The binder covers a surface of a Sphingomonadaceae phosphoglycolate phosphatase made up of one exposed helix and the loops and helical segments beside it. Along that helix, small alanines and larger hydrophobic residues lie among aspartates and arginines.

Target sequence: MPRRELIRHVIFDLDGTLIDSCAVCVDILSEILVERRSDHAIDPIAARVYMSRGGLDMVAGLLGPACGDPVADLADFRARYQIRHTPIETVFPGVADGLQRMRDAGFVLSICSNKPQILCEKVLEDTGLADHFAVIVGTQTGLRPKPAPDLLKAVLDKLGASAQECVFVGDSELDHEVARAEAIPFHFLSYGYAARDWVPEACTTFDCFQALTDLIVAQRVHA

Starting design, a helical minibinder of 64 residues: MLEFFDAILKLLDEDIDEEEREELFNKYGILMGVQSVEKLKKKRKVFEKVFKKYKKEYEEAKKK

Predicted starting complex, target first:
């Protein structure tokens, strides 16, 4: 039997795990299309493939023929994202309650996201989730994004935590790769933005946040 | 929010101290999708136009 450690820390991805960022991206880019008087329409299902491809590819792909200079259009998109209030309705079902239940059970919660740090903070504040998190790490200058270990190591350093005390919760192969590389158990949320042909290995899979919450919280009750 | 736009426009200012520019770049440069201050300077006018527009729009929306 492998040795079990007492889990104290739950580390989350943000986009596709806690927040339906694809819906927000589609809304903002659709506003740009309307302003440009384009008849191009973004298919929200097709848009999901762009959520892991980086901002320049996302903007060029989703604006399609209406895209001008992708550098300018990405800056335009991000300025709009910063200005607008992110609606609480973008929080996935069960997330707000689940985070509170995990905190009530004594877990320490953190964010490890490829989203720019300042947008992570803004989105978590707008949706009322920010106060749940002891540490919020998004992308920032000098730290490589997932699957490089930089962001996850920054989370561990700020927490003063070892990998054996942590579980990582995410919705993508990038999350799986970084967790595996750092020897942290991974819980997969299948409702997010993972590629359709990707099958996570050696991890627990959940199709809703409530089921994940039930498993995590039960570990404290039965310990 | 005005602090955010003012910081971005300060980062883009030609007259800013380079130590201060590096500090602001470390915090805000990621939003512009550029990897260095040198690349940011090459696109200065593009970024300025975008963020001045949205600073104005934010200020007008706040009055409502």
């Amino acid at each position: 039997m492998p040795r079990r450690e007492l889990i104290r820390h739950v580390i989350f991805d943000l986009d596709g795990t806690l927040i339906d960022s694809c819906a927000v991206c589609v809304d903002i880019l659709s506003e740009i299309l309307v302003e440009r008087r384009s008849d191009h329409a973004i298919d929200p299902i097709a848009a999901r493939v762009y959520m892991s491809r980086g901002g320049l590819d996302m903007v060029a792909g989703l604006l399609g023929p209406a895209c001008g200079d992708p550098v300018a259009d990405l800056a335009d998109f991000r300025a709009r994202y910063q200005i607008r209030h992110t609606p609480i309705e973008t929080v996935f079902p069960g997330v707000a309650d689940g985070l509170q239940r995990m905190r009530d059970a004594g877990f320490v919660l953190s964010i490890c996201s490829n989203k720019p740090q300042i947008l992570c903070e803004k989105v978590l504040e707008d949706t009322g989730l920010a106060d749940h998190f002891a540490v919020i790490v998004g992308t920032q200058t000098g730290l490589r994004p997932k699957p490089a270990p930089d962001l996850l190591k920054a989370v561990l350093d700020k927490l003063g935590a070892s990998a054996q005390e942590c579980v990582f919760v995410g919705d993508s192969e990038l999350d799986h790769e970084v967790a595996r590389a750092e020897a942290i158990p991974f819980h997969f949320l299948s409702y997010g933005y993972a590629a359709r042909d990707w099958v996570p290995e050696a991890c627990t899979t959940f199709d809703c946040f409530q089921a994940l919450t039930d498993l995590i919280v039960a570990q404290r009750v039965h310990a | 929010m005005l602090e955010f736009f003012d910081a971005i426009l300060k980062l883009l200012d030609e007259d800013i101290d380079e130590e201060e520019r590096e500090e602001l770049f470390n915090k805000y440069g990621i939003l512009m999708g550029v990897q260095s201050v040198e690349k940011l300077k090459k696109k200065r006018k593009v970024f300025e136009k975008v963020f001045k527009k949205y600073k104005k729009e934010y200020e007008e929306a706040k009055k409502k």

All structures here are predicted, and every change in binding is a computational model's judgment of them, not a measurement. Each step makes swaps in the reference, the best design so far. Swapped residues belong to the binder, and the partners they touch belong to the target.

## Step 1

Binder M1 rests on target Q82 and I83, I8 has no steady partner, and K43 forms a salt bridge with target D69. What does M1->I/I8->V/K43->H do?

Result: The variant is expected to be a weaker binder. It cannot be placed reliably on the target, so no contacts explain the loss.

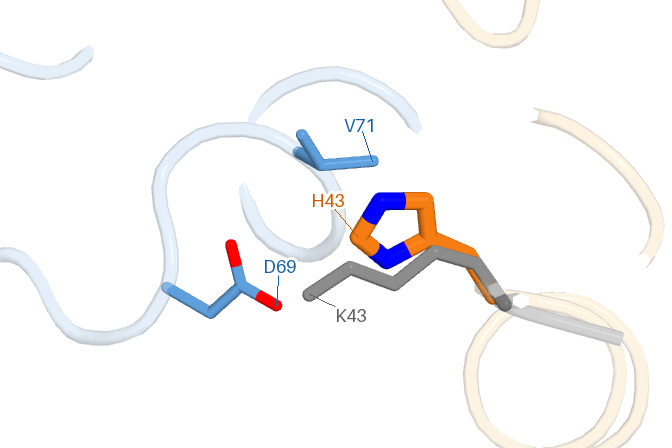
K43->H beside target D69 and V71, with the old side chain gray, the new one orange and target residues blue. Each close-up shows one of several predicted models, with close polar atoms joined by dashes; the description keeps to bonds found in a majority of the models.

## Step 2

What if I8 is left alone, and M1->I/K43->H changes only the residues touching target Q82, I83 and D69?

Result: Again a weaker binder than the reference is expected, with no clear placement. The loss does not require I8->V, but the other two swaps remain entangled.

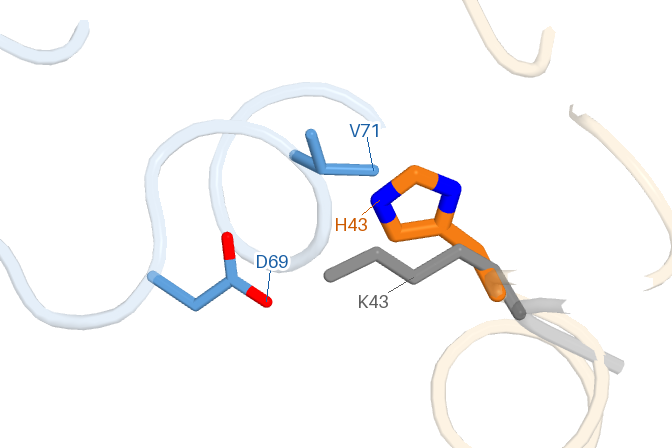
K43->H near target D69 and V71.

## Step 3

In the binder's second helix, I30 touches target P116 and makes a backbone hydrogen bond to R78. Loop residue G33 grazes target L74 and R78. How does I8->V/I30->V/G33->E fare?

Result: This design is expected to be a weaker binder, and its position is uncertain. Both valines remove a little hydrophobic bulk, which may loosen packing.

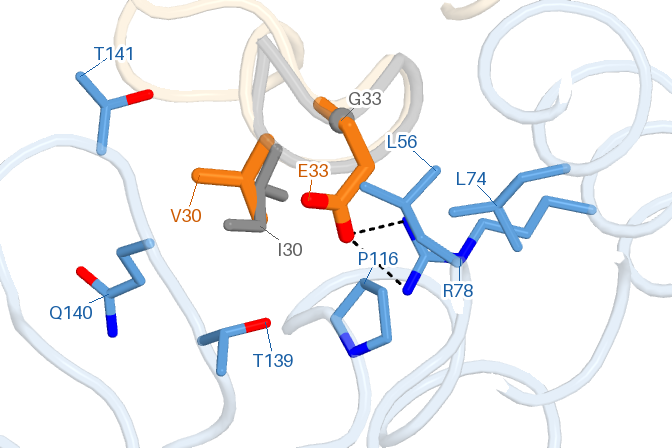
I30->V/G33->E among target L56, L74, R78, P116 and T139 to T141.

## Step 4

Binder L11 makes no lasting contact, M32 brushes target V71 and R78, and G33 just reaches target L74 and R78. What follows from L11->I/M32->L/G33->E?

Result: A much weaker binder is expected. No dependable bound arrangement emerges, and the sparse original contacts do not explain so large a drop.

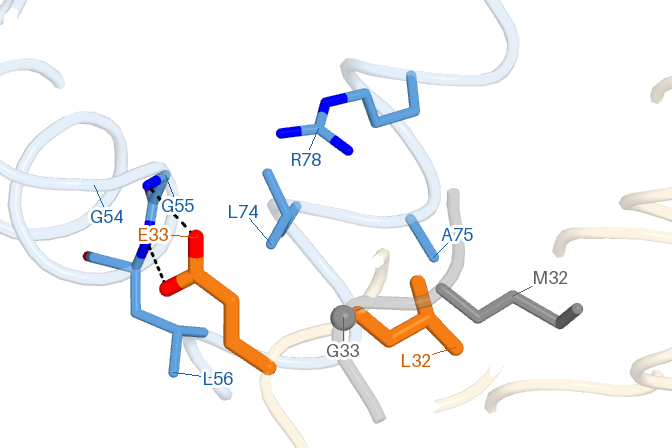
M32->L/G33->E near target G54 to L56, L74, A75 and R78.

## Step 5

V50, in the binder's third helix, lies against target A75 and D76. What happens when it changes along with the loop glycine, in G33->E/V50->K?

Result: The pair is expected to make a much weaker binder, with no settled position. A long, charged lysine may fit poorly against target A75 despite the nearby aspartate, though it is not tested alone.

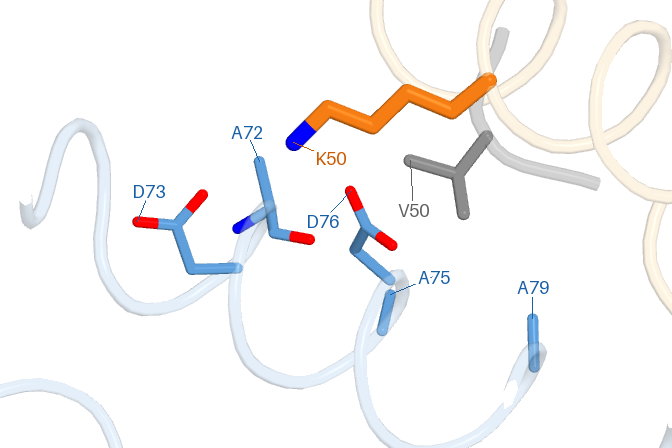
V50->K overlaid on the reference pose, by target A72, D73, A75, D76 and A79.

## Step 6

Binder F4 touches target Q82. L31 nestles among target R78, P116, I118 and L119, with a backbone hydrogen bond to R78. How does F4->M/L31->E compare?

Result: It is expected to be a much weaker binder. Its contacts are unresolved, but placing a carboxylate in a largely hydrophobic niche plausibly contributes.

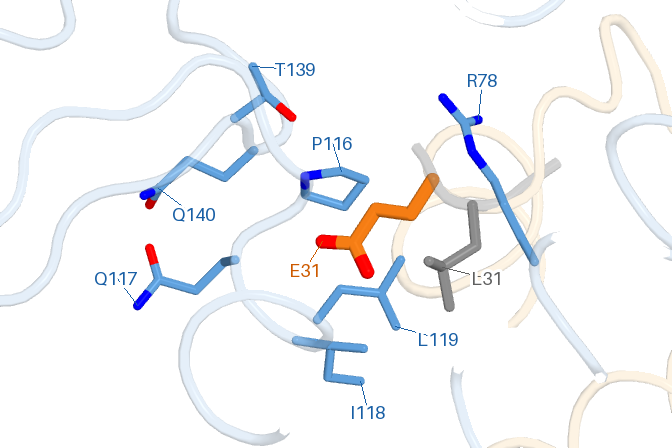
L31->E among target R78, P116 to L119, T139 and Q140.

## Step 7

In the binder's first helix, F4 and F5 meet target Q82 and I83 respectively, while loop residue G33 skims target L74 and R78. What comes of F4->L/F5->N/G33->H?

Result: The expectation is a much weaker binder, without a trustworthy placement. Losing both aromatic rings may undermine the first helix's packing, although the histidine could also matter.

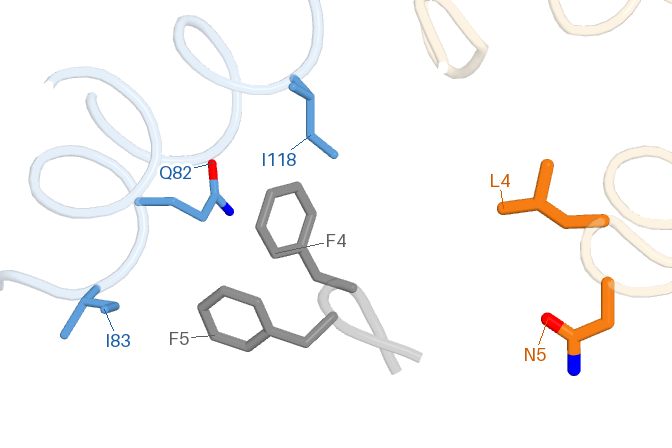
F4->L/F5->N superimposed on the reference pose, near target Q82, I83 and I118.

## Step 8

Binder F51 covers target A75 and A79, and M32 lightly touches target V71 and R78. What is the effect of M32->I/F51->D?

Result: This variant is expected to be a much weaker binder, and where it sits is unclear. Alanines offer no side-chain partner for a charge, so trading the ring for aspartate is a likely contributor.

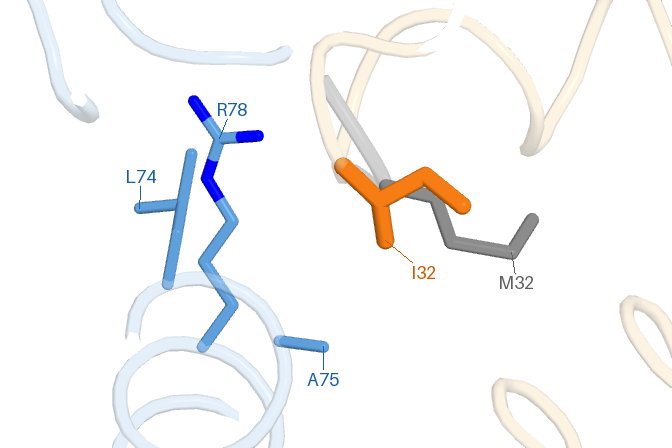
M32->I beside target L74, A75 and R78.

## Step 9

Binder M1 contacts target Q82 and I83, L31 fills the niche by target P116, and F51 lies over target A75 and A79. Where does M1->Y/L31->D/F51->L lead?

Result: It leads to what is expected to be a much weaker binder, lacking a reliable pose. As in step 6, an acid at binder position 31 is suspect, but other swaps accompany it.

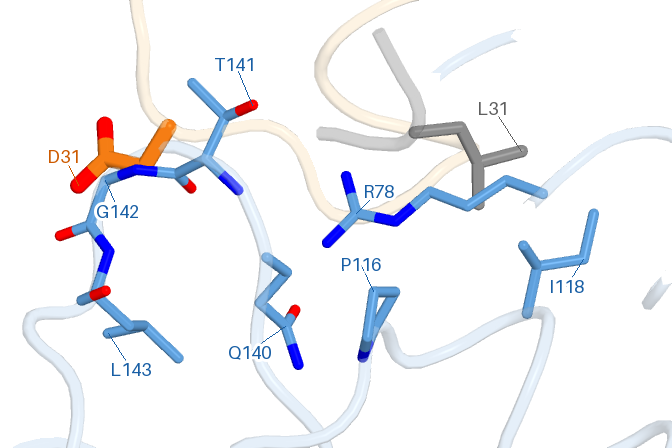
L31->D laid onto the reference pose, near target R78, P116, I118 and Q140 to L143.

## Step 10

Binder Y28 leans on target I118, and K43 pairs with target D69. How does Y28->Q/K43->R turn out?

Result: A much weaker binder is expected, and the complex is poorly defined. Arginine keeps the positive charge, so the lost aromatic ring may matter more, though the swaps are not separated.

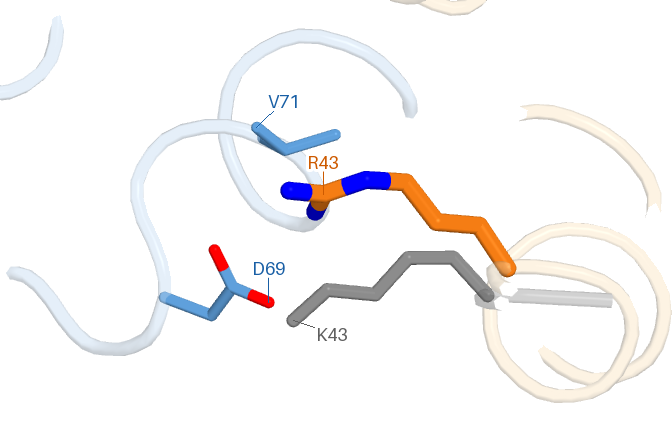
K43->R next to target D69 and V71.

## Step 11

Binder G33 hardly reaches target L74 and R78, K43 bridges to target D69, and F47 presses on target V71 and A75. What does G33->E/K43->H/F47->L bring?

Result: The design is expected to be a much stronger binder and becomes the reference, carrying all three swaps forward. E33 forms a salt bridge with target R78, hydrogen bonds to the backbone of G55 and L56, and fits against G54, G55, L56 and L74. H43 and L47 both touch target V71. Elsewhere, binder F25 gains a backbone hydrogen bond to target T141, and I30 leaves target P116.

Glutamate seems well suited here, since its carboxylate can satisfy backbone amides and an arginine together. Yet G33->E and K43->H each appear in earlier losses, so the gain belongs to the combination. Perhaps the smaller L47 lets the binder settle where E33 can reach its partners.

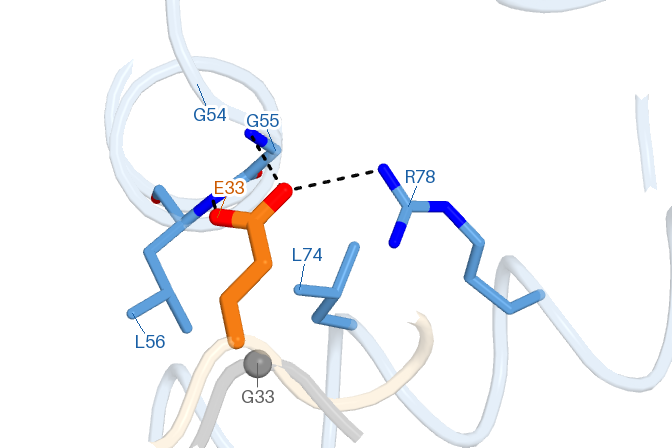
G33->E with target G54, G55, L56, L74 and R78.

## Step 12

Binder loop residue V34 grazes target V71. K53 forms a salt bridge with target E35 but also sits near the like charge of R80. What does V34->R/K53->I do?

Result: It is expected to give a much weaker binder, with no credible placement. Any relief of repulsion may be outweighed by the lost salt bridge, or by a bulky arginine close to target R78.

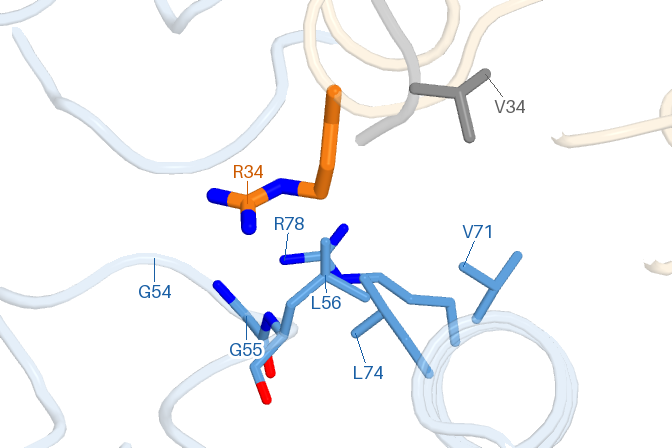
V34->R overlaid on the reference pose, near target G54 to L56, V71, L74 and R78.

## Step 13

Binder F4 now touches target Q82 and I118, Y28 also meets I118, and F51 covers target A75 and A79. How does F4->H/Y28->M/F51->V fare?

Result: This one is expected to be a much weaker binder. Its contacts cannot be read with confidence, but replacing three large aromatic residues probably leaves gaps in the packing.

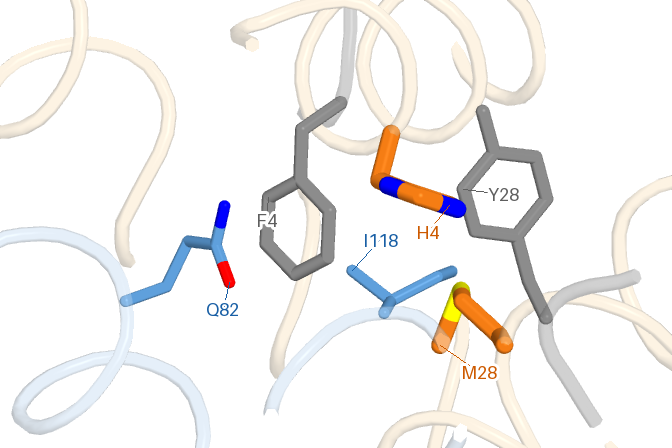
F4->H/Y28->M superimposed on the reference pose, beside target Q82 and I118.

## Step 14

Binder F4 contacts target Q82 and I118, and E33 links target R78 with the G55 and L56 backbone. Y54 hydrogen bonds to target D76 and R80 and also touches A79 and I83. What follows from F4->L/E33->V/Y54->I?

Result: A much weaker binder is expected, its position undetermined. Valine and isoleucine side chains cannot form hydrogen bonds, so lost polar contacts are a reasonable explanation.

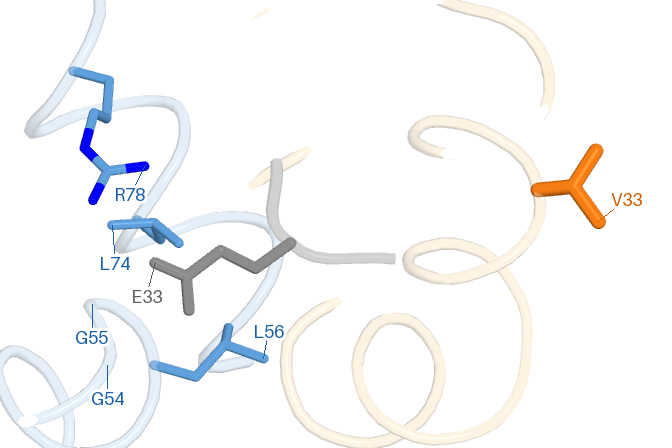
E33->V laid onto the reference pose, with target G54 to L56, L74 and R78.

## Step 15

Binder L31 sits against target P116 and L119, E33 engages target G55, L56 and R78, and F4 meets target Q82 and I118. What about F4->M/L31->V/E33->Y?

Result: The trio is expected to make a much weaker binder, and no firm pose emerges. Valine may underfill the leucine's niche, while tyrosine lacks the charge to pair with target R78.

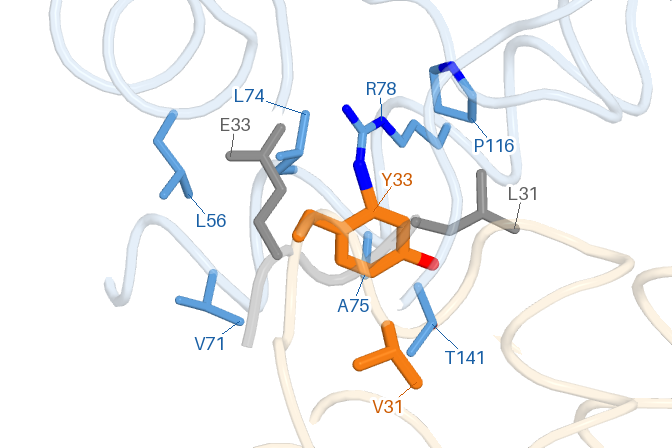
L31->V/E33->Y among target L56, V71, L74, A75, R78, P116 and T141.

## Step 16

Binder F5 rests on target I83, and V46, in the third helix, on target A72. How does F5->Y/V46->S compare?

Result: It is expected to be a stronger binder, and both swaps enter the reference. S46 touches target D69 and hydrogen bonds to it, while Y5 has no steady target contact. Binder F4 moves from target Q82 and I118 to A75 and A79, M32 gains target A75, and M1 loses target Q82. A small hydroxyl plausibly suits the aspartate, but the rearranged packing could matter as much.

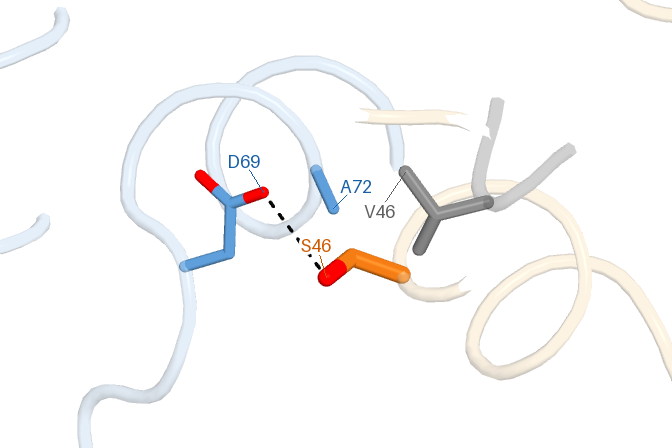
V46->S beside target D69 and A72.

## Step 17

Binder F4 now lies on target A75 and A79, while E33 still bonds to target G55, L56 and R78. What is the effect of F4->Y/E33->D?

Result: Conservative as the swaps look, a much weaker binder is expected, with no secure placement. Aspartate may be too short to reach both the backbone and the arginine, or tyrosine's hydroxyl may sit badly against the alanines.

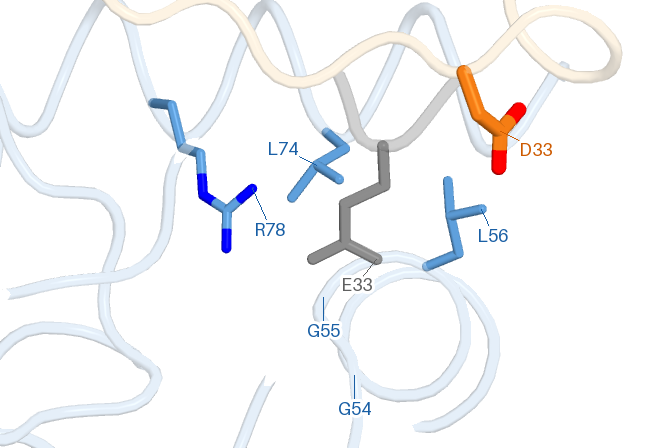
E33->D overlaid on the reference pose, with target G54 to L56, L74 and R78.

## Step 18

Binder I30 touches target T139 and makes a backbone hydrogen bond to R78, while the terminal K64 has no regular partner. What comes of I30->V/K64->R?

Result: The variant is expected to be a weaker binder. V30 keeps the hydrogen bond but touches target Q140 instead of T139, and R64 gains no steady contact. Altered packing at position 30 is the likelier cause, in keeping with step 3, though neither step isolates it.

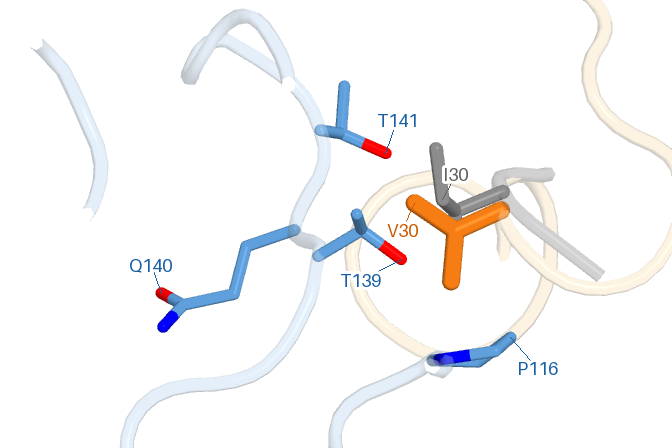
I30->V near target P116, T139, Q140 and T141.

## What the target favors

The best design comes from step 16. It carries F5->Y/G33->E/K43->H/V46->S/F47->L, has a confidently predicted interface, and is expected to be a much stronger binder than the starting design.

Final sequence: MLEFYDAILKLLDEDIDEEEREELFNKYGILMEVQSVEKLKKHRKSLEKVFKKYKKEYEEAKKK

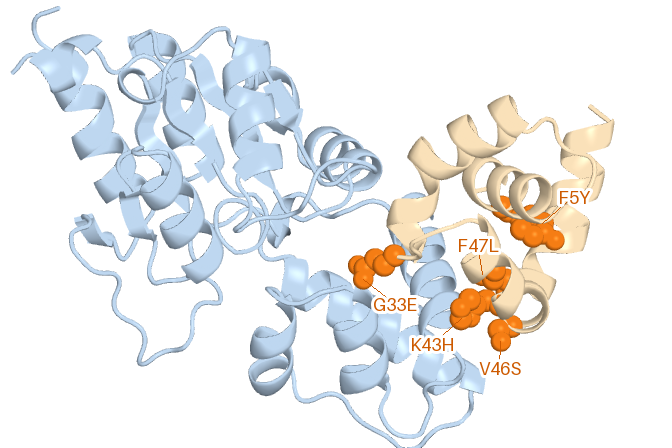
The final complex, with the target pale blue, the binder pale orange and side chains that differ from the start as orange spheres.

The predictions favor hydrophobic cover for the target's exposed helix: binder F4 and F51 over target A75 and A79, L47 and V50 by target A72, and M1 and Y54 on target I83. Alongside, they favor binder L31 against target P116 and L119, Y28 on target I118, and isoleucine at position 30, with backbone hydrogen bonds from positions 30 and 31 to target R78.

The favored polar contacts are specific. Glutamate at binder position 33 joins target R78 to the G55 and L56 backbone, an arrangement seen only together with H43 and L47. Histidine at 43 and serine at 46 supply hydrogen bonds to target D69.

The predictions disfavor designs that put charges at binder positions 31, 50 or 51, strip the aromatic rings from 4, 28 or 51, or shorten or neutralize E33. Because every step combines swaps, these preferences are best read as features that work together.